Designing a minibinder against MutT

The target is the DNA mismatch repair protein MutT from Bacillales.

Here is its sequence: MKKWFGSAAICVNDNYEVLMVRAKESDTWEVPSGSIEEGETPEECCVREVREETGYTVEVKELLFVKTSVIEEVNVKAHYFLVEIVGESTGIEDPDEIIDEVDWKSLSEIVKHKLTYAEDEKILANIVKSQMLHG

And here is the starting minibinder: QRFTWRQFLRDVKALREAAEASEETFFRVVGEVLEELEQSDDEEMKELMLSAIESIISRFLERLRQQ

In silico complex, binder last:
Amino acid sequence: MKKWFGSAAICVNDNYEVLMVRAKESDTWEVPSGSIEEGETPEECCVREVREETGYTVEVKELLFVKTSVIEEVNVKAHYFLVEIVGESTGIEDPDEIIDEVDWKSLSEIVKHKLTYAEDEKILANIVKSQMLHG
Amino acid sequence: QRFTWRQFLRDVKALREAAEASEETFFRVVGEVLEELEQSDDEEMKELMLSAIESIISRFLERLRQQ
């Protein structure tokens, strides 16, 4: 049985916009994310991927959920964390140069763009609404 | 360039779309993905992609057998 483990970061700013990235050669948007490396915790992966893909340094505030799916017989587990920025962006430092663009997107913008994972639209909407009501 | 999870997803999408286009297009895309994998050092990701390719090819062939 093939397995893939990853971490994804949900960062919401004071204007209720979500930190998002678009990969090179892609027309879809997604939250910063990537594969958990050997010896790395899901939290460490999350912080590393945000720094690599956006240049922001973040702290993990909580694990929101683990998204599970099956893609071509690969069992996927992606850890979605709520994160908070603790420093200024130093720009994209992705050594593989896979990220082309970083942006802060409102919910209306998220709905208008294609997402790499279609199910994330509802997830992001729910989290942003929770921040508005409880934050 | 390292073969990443994002590249895996992109290749799966391309193979699925090619399978809906034509047999010629499908096997051309299979060949392109295999060439890409040959240049990767990431054995774990290569194994995932090879397994996915086998699954996609098997489904494509089964569809042909049913008609």

Every structure and every shift in binding described here is a computer prediction, not an experimental observation.

We begin with p.Gly31Ala, in the binder's second helix, where the glycine has no lasting contact with the target. Predicted affinity is essentially unchanged, so we keep the starting design. The alanine does not engage the target either. It generally suits a helix better than glycine does, but that brings no evident benefit here.

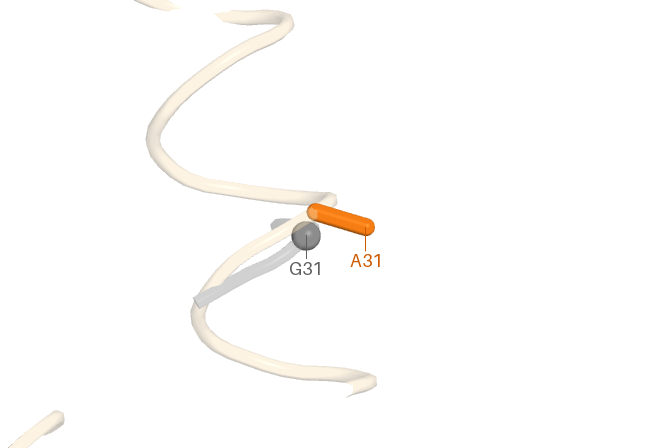
In these close-ups the old side chain is gray, the new one orange and target residues blue, though none lies near enough to p.Gly31Ala to be drawn. In every panel, a dashed line is a polar contact in that particular model; a bond that most other predictions lack is treated as absent in the text.

Now to the third helix and p.Ser55Ala. The serine forms a hydrogen bond with the target's Glu72. Predicted affinity holds steady, and the serine stays. Alanine has no hydroxyl to offer and only grazes the target's Glu72 and Glu73, which suggests that this hydrogen bond is worth little.

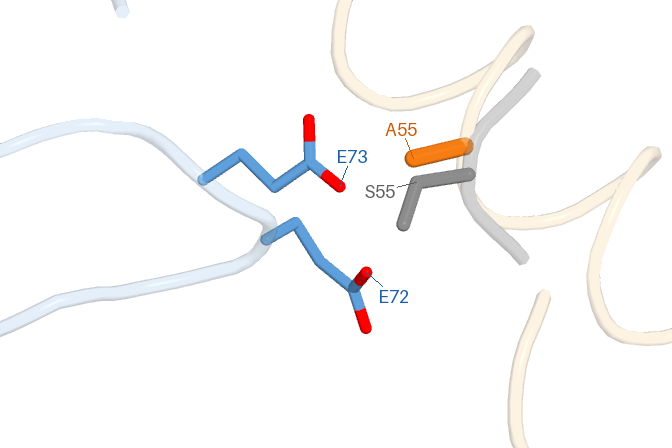
The change p.Ser55Ala is shown with the target's Glu72 and Glu73.

The candidate p.Arg16Asn alters the first helix, where the arginine lies against the target's Glu72 and forms a salt bridge with it. Predicted affinity falls, and the change is dropped. Asparagine makes a hydrogen bond to Glu72, and the binder's Thr4 picks up a contact with the target's Ile98. A short, neutral amide apparently cannot replace arginine's combination of reach, contact surface and positive charge.

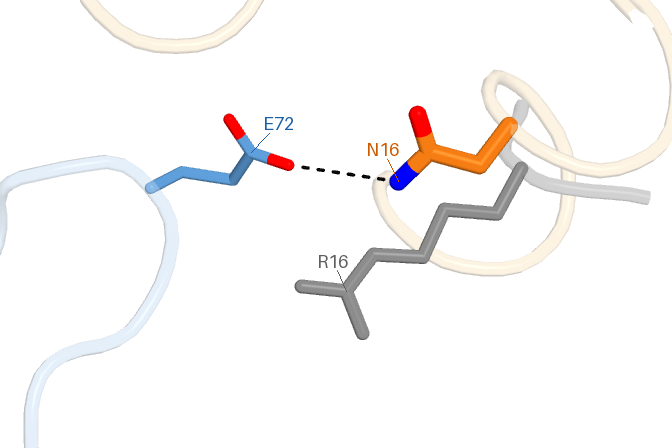
Here p.Arg16Asn appears beside the target's Glu72.

Next is p.Glu44Tyr, in the third helix, at a glutamate with no stable partner on the target. Predicted affinity rises, and this becomes the best design so far. The tyrosine forms a hydrogen bond with the backbone of the target's Lys3, in a strand. Its rigid ring probably holds the hydroxyl out to a backbone group that the glutamate leaves unused. We carry Tyr44 forward.

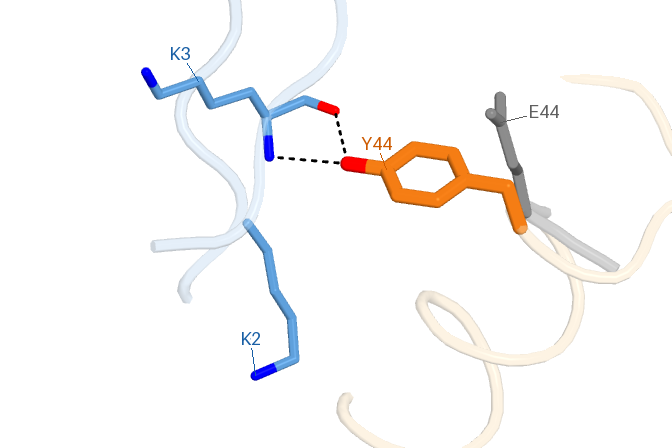
The target's Lys2 and Lys3 are drawn with p.Glu44Tyr.

On that background comes p.Trp5Phe. This first-helix tryptophan nestles against the target's Trp4, Val74 and Val76. There is no real change in predicted affinity, so we retain tryptophan. Phenylalanine still meets Trp4 and Val76 but loses Val74, while the binder's Ser55 gains a hydrogen bond to the target's Glu72. A smaller aromatic ring seems to cover enough of this hydrophobic patch.

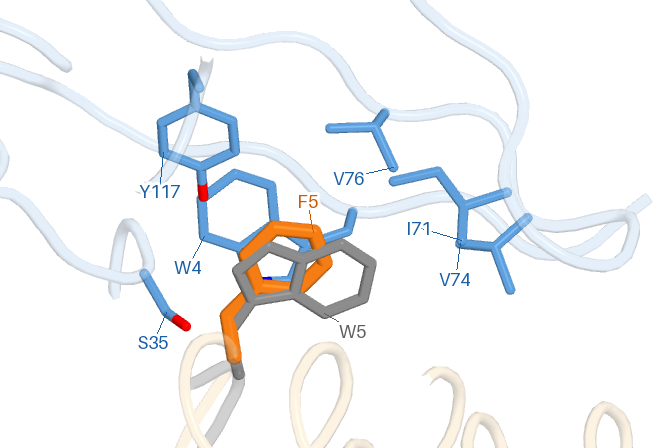
Around p.Trp5Phe are the target's Trp4, Ser35, Ile71, Val74, Val76 and Tyr117.

Consider p.Ile56Leu, in the third helix, where the isoleucine rests against the target's Glu72. Predicted affinity decreases, and isoleucine stays. Leucine rests against the same glutamate, so the contacts do not explain the loss. The two side chains branch at different carbons, and a subtle difference in fit is one possibility.

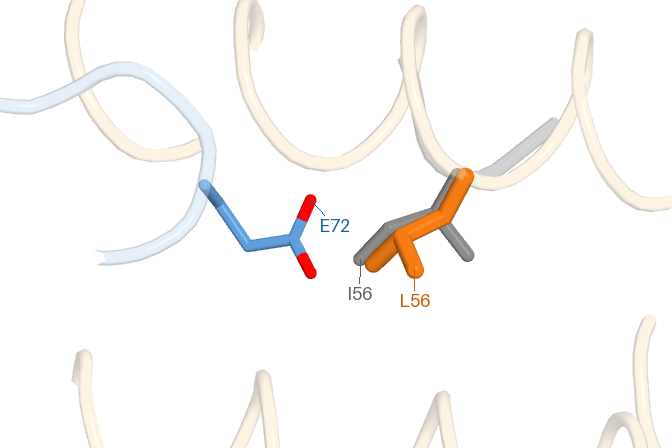
This view shows p.Ile56Leu and the target's Glu72.

The opposite swap, p.Leu48Ile, sits earlier in the same helix, at a leucine touching the target's Lys2 and Val74. Predicted affinity falls, so we keep leucine. Isoleucine holds on to Lys2 but no longer reaches Val74, perhaps because it branches closer to the backbone. The binder's Lys13 also ends up near the target's Lys114, putting like charges together. Either effect could contribute.

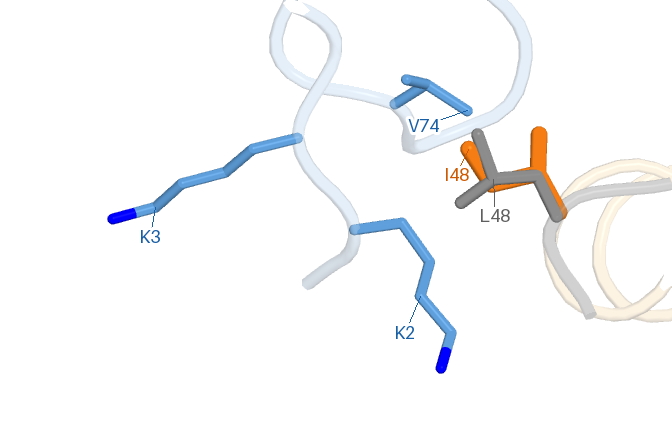
The change p.Leu48Ile is drawn with the target's Lys2, Lys3 and Val74.

With p.Ile56Asn we return to the isoleucine that leans on the target's Glu72. Predicted affinity falls sharply, and the candidate is set aside. Asparagine forms a hydrogen bond with Glu72, but the snug contact at this position disappears, and the binder's Arg16 and Ala52 also stop pressing against that glutamate. Remember that glutamate has a hydrocarbon stem as well as a charged tip. Enclosing that stem may matter more here than adding a hydrogen bond.

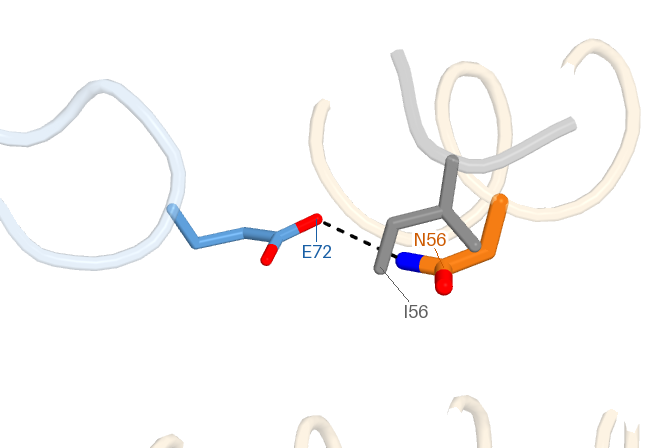
The target's Glu72 is shown next to p.Ile56Asn.

Back in the first helix, p.Leu9Lys replaces a leucine lying against the target's Ile71 and Tyr117. The result is a large decrease in predicted affinity, and leucine remains. Yet the contacts look attractive: lysine keeps both neighbours, forms a hydrogen bond with Tyr117 and makes a salt bridge with the target's Glu30. The binder's Trp5 even gains a contact with Ile71. A likely explanation is that taking a charge out of water and into this largely nonpolar spot costs more than the new interactions repay.

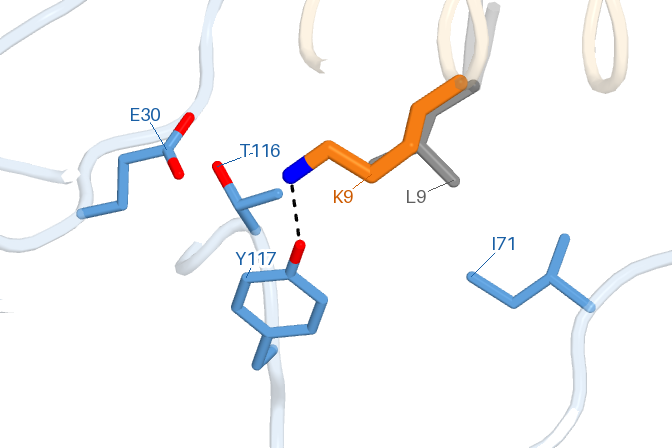
Here p.Leu9Lys sits among the target's Glu30, Ile71, Thr116 and Tyr117.

The candidate p.Ile56Tyr puts an aromatic ring in place of the third-helix isoleucine beside the target's Glu72. Predicted affinity decreases steeply, and we discard the change. Tyrosine both touches Glu72 and forms a hydrogen bond with it, but the surrounding interface shifts. The binder's Arg16 and Ala52 lose their close fit against Glu72, and its Leu9 leaves the target's Ile71. In exchange, the binder's Trp5 meets Ile71, its Phe8 meets Glu72, and its Arg10 forms a salt bridge with the target's Glu25. The ring is probably too bulky for this site, and it disturbs the same neighbours as asparagine does.

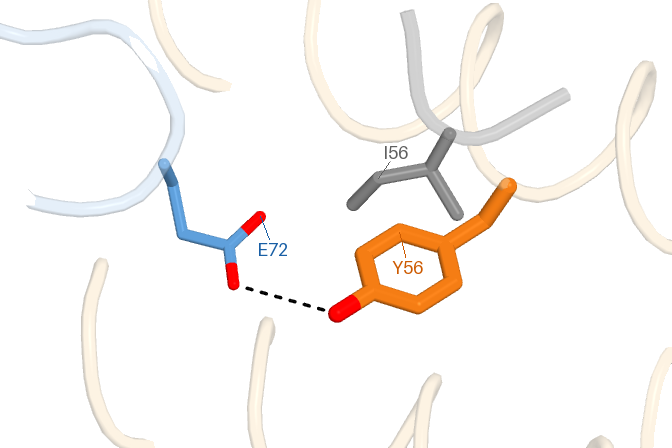
This close-up pairs p.Ile56Tyr with the target's Glu72.

We move to the second helix for p.Glu36Ser, at a glutamate that makes no sustained contact with the target. Predicted affinity stays level, and the change is not adopted. Serine finds no partner either, so the charge here seems to matter little.

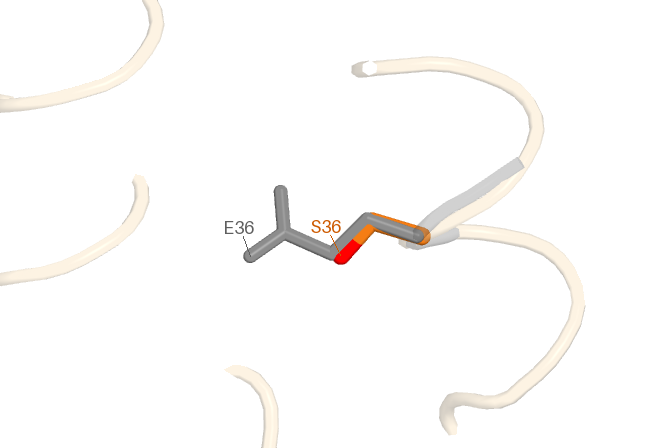
The change p.Glu36Ser is shown with no target residue close enough to draw.

Now take p.Ser55Lys. In the best design so far, this third-helix serine only brushes the target's Glu72 and Glu73. Predicted affinity is about the same, and we stay with serine. Lysine lies along Glu73 and forms a salt bridge with it. That attraction may be offset by the cost of displacing water and restraining a flexible side chain.

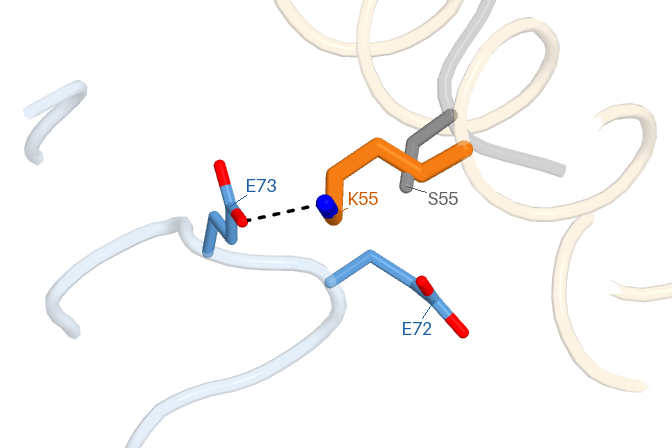
The target's Glu72 and Glu73 accompany p.Ser55Lys.

The change p.Arg6Phe is in the first helix. The arginine makes salt bridges with the target's Glu30 and Glu53, forms hydrogen bonds with the backbone and side chain of its Ser33, and lies against its Glu30 and Ile98. Predicted affinity hardly moves, so arginine is kept. Phenylalanine gives up those polar bonds and settles against the target's Ala23, Glu30, Glu53, Ile98 and Ile99. Elsewhere, the binder's Phe8 takes over from its Trp5 at the target's Val74, its Lys13 forms a salt bridge with the target's Asp27, and its Ser55 gains a hydrogen bond to the target's Glu72. It looks as though one set of interactions roughly pays for the other.

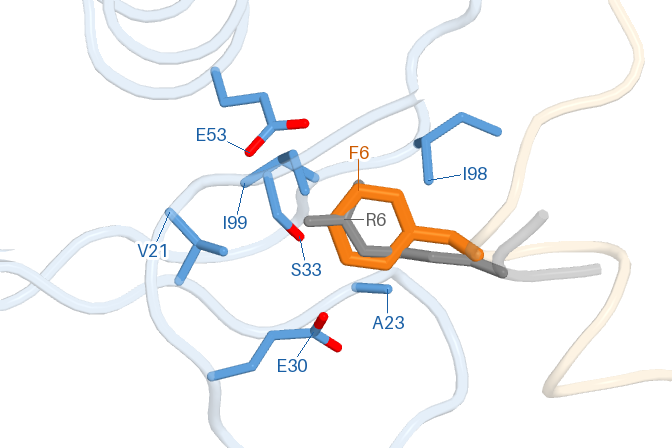
Surrounding p.Arg6Phe are the target's Val21, Ala23, Glu30, Ser33, Glu53, Ile98 and Ile99.

Next comes p.Ser51Val, in the third helix, where the serine makes only glancing contact with the target's Lys2. Predicted affinity increases, giving us a new best design so far, with Val51 alongside Tyr44. Valine sits against the target's Glu73. The binder's Phe8 now meets the target's Val74, and its Ser55 fits against the target's Glu72 with a hydrogen bond, although its Leu9 loses the target's Ile71. The added nonpolar bulk plausibly seats the helix better against this target loop.

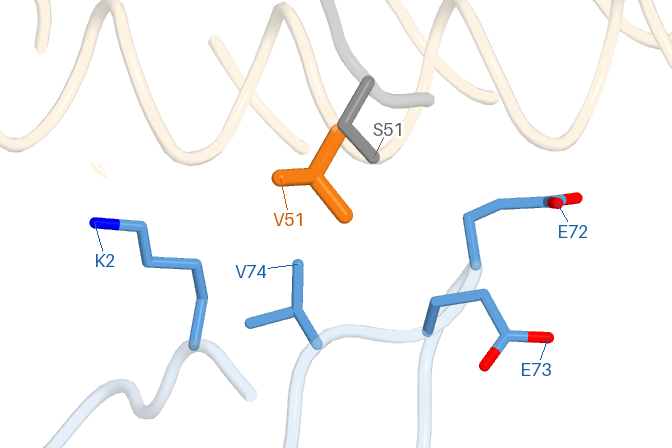
Here p.Ser51Val is seen with the target's Lys2, Glu72, Glu73 and Val74.

With Val51 in place, p.Ile56Leu comes up again, the isoleucine still resting on the target's Glu72. This time predicted affinity is essentially unchanged, and isoleucine is retained. Leucine again touches Glu72, so its contacts do not reveal why the outcome differs. Its cost may depend on the surrounding residues. In both settings, this similarly sized hydrocarbon avoids the large losses seen with asparagine and tyrosine.

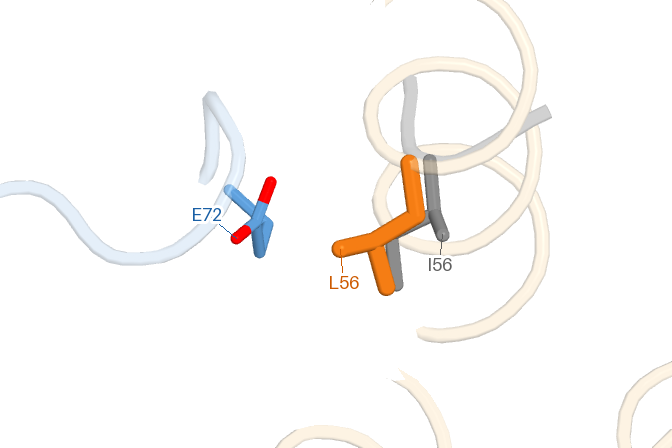
The change p.Ile56Leu is pictured beside the target's Glu72.

The candidate p.Thr25Ala alters a second-helix threonine with no persistent target contact. Predicted affinity remains where it is, and we keep threonine. Alanine also makes no lasting contact, presumably because the position lies away from the interface.

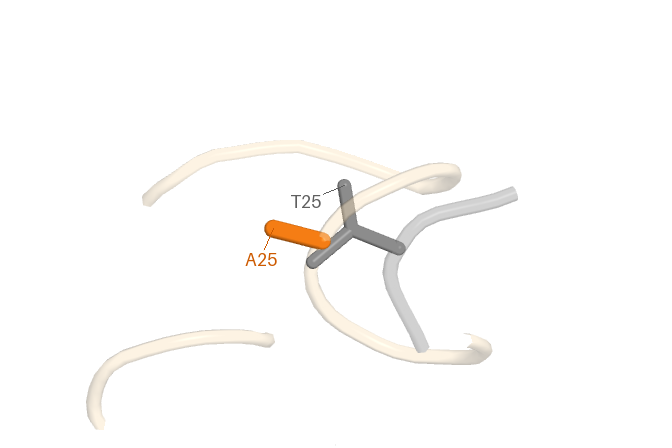
No target residue is near enough to appear with p.Thr25Ala.

Nearby in that helix is p.Phe27Trp, at a phenylalanine with no regular partner on the target. We see no appreciable shift in predicted affinity, and phenylalanine stays. The larger ring does not engage the target either. The binder's Arg6 loses a hydrogen bond to the target's Ser33, apparently at little cost.

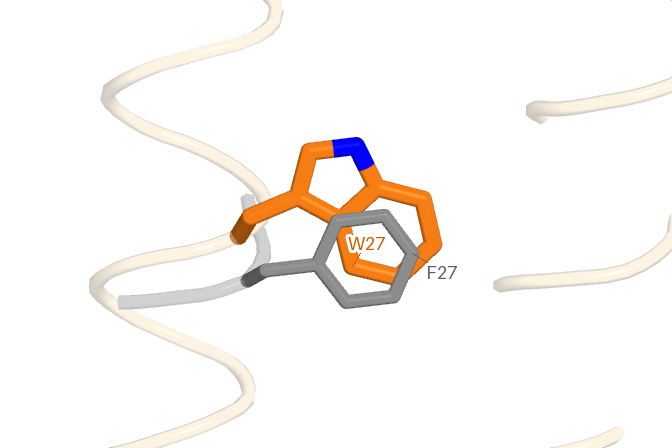
This view shows p.Phe27Trp, with no target residue within drawing range.

In the third helix, p.Arg59Lys replaces an arginine that forms a salt bridge with the target's Glu72. Predicted affinity is much as before, so the change is not carried forward. Lysine preserves the bridge, while the binder's Val12 slips away from Glu72. Either long, positively charged side chain seems able to serve.

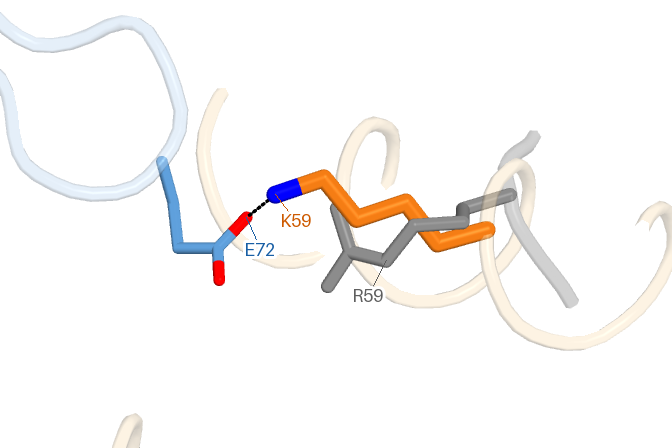
The target's Glu72 is drawn alongside p.Arg59Lys.

Turn to p.Phe8Leu, in the first helix, where the ring touches the target's Val74. Predicted affinity holds level, and phenylalanine remains. Leucine has no consistent contact with the target, but the binder's Leu9 regains the target's Ile71. Either that compensates, or the ring contributes little to begin with.

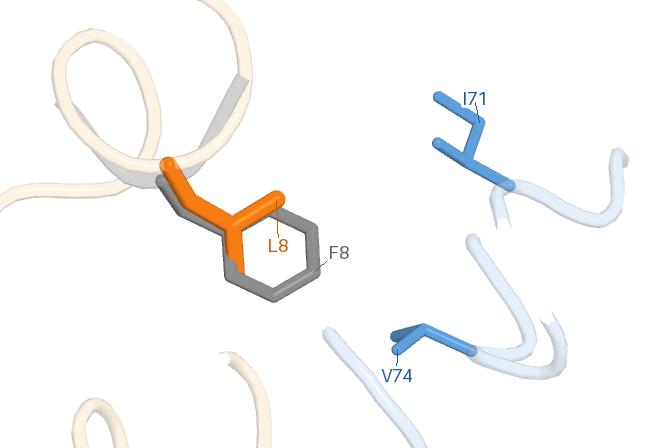
The change p.Phe8Leu appears with the target's Ile71 and Val74.

The best design overall therefore carries p.Glu44Tyr and p.Ser51Val. Its predicted affinity is far higher than that of the starting design, and its interface is modelled with confidence.

Its sequence is: QRFTWRQFLRDVKALREAAEASEETFFRVVGEVLEELEQSDDEYMKELMLVAIESIISRFLERLRQQ

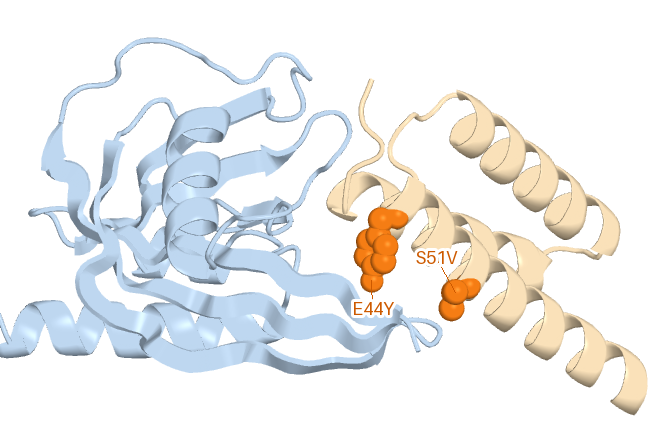
The whole final complex shows the target in pale blue and the binder in pale orange, with orange spheres for the side chains from p.Glu44Tyr and p.Ser51Val.

So what does this target want from a binder? The predictions favor an interface carried by the first and third helices, closing around the target's Glu72. The binder's Val12, Ala52 and Ile56 provide nonpolar walls, while its Arg16 and Arg59 supply positive charge. Position 56 does best with a medium-sized aliphatic side chain, isoleucine being the safer choice. Position 16 prefers arginine to asparagine, and position 59 accepts lysine too. Beside them, valine is favored over serine at binder position 51, against the target's Glu73.

Along the target's strands, the predictions favor tyrosine at binder position 44 to reach the backbone of the target's Lys3, and leucine at 48 against its Lys2, Trp4 and Val74. Either tryptophan or phenylalanine serves at binder position 5, and leucine suits position 9, next to the target's Tyr117. Binder position 6 can use arginine's salt bridges or phenylalanine's broad surface. Positions 8 and 55 tolerate the changes tried, and those in the second helix gain nothing.

What the predictions warn against is lysine at binder position 9, isoleucine at 48, asparagine at 16, and a polar or bulky aromatic residue at 56. Several of those changes add a hydrogen bond or salt bridge while predicted affinity falls, so on this target it seems best to preserve the close nonpolar fit and add polar contacts only where they leave it intact.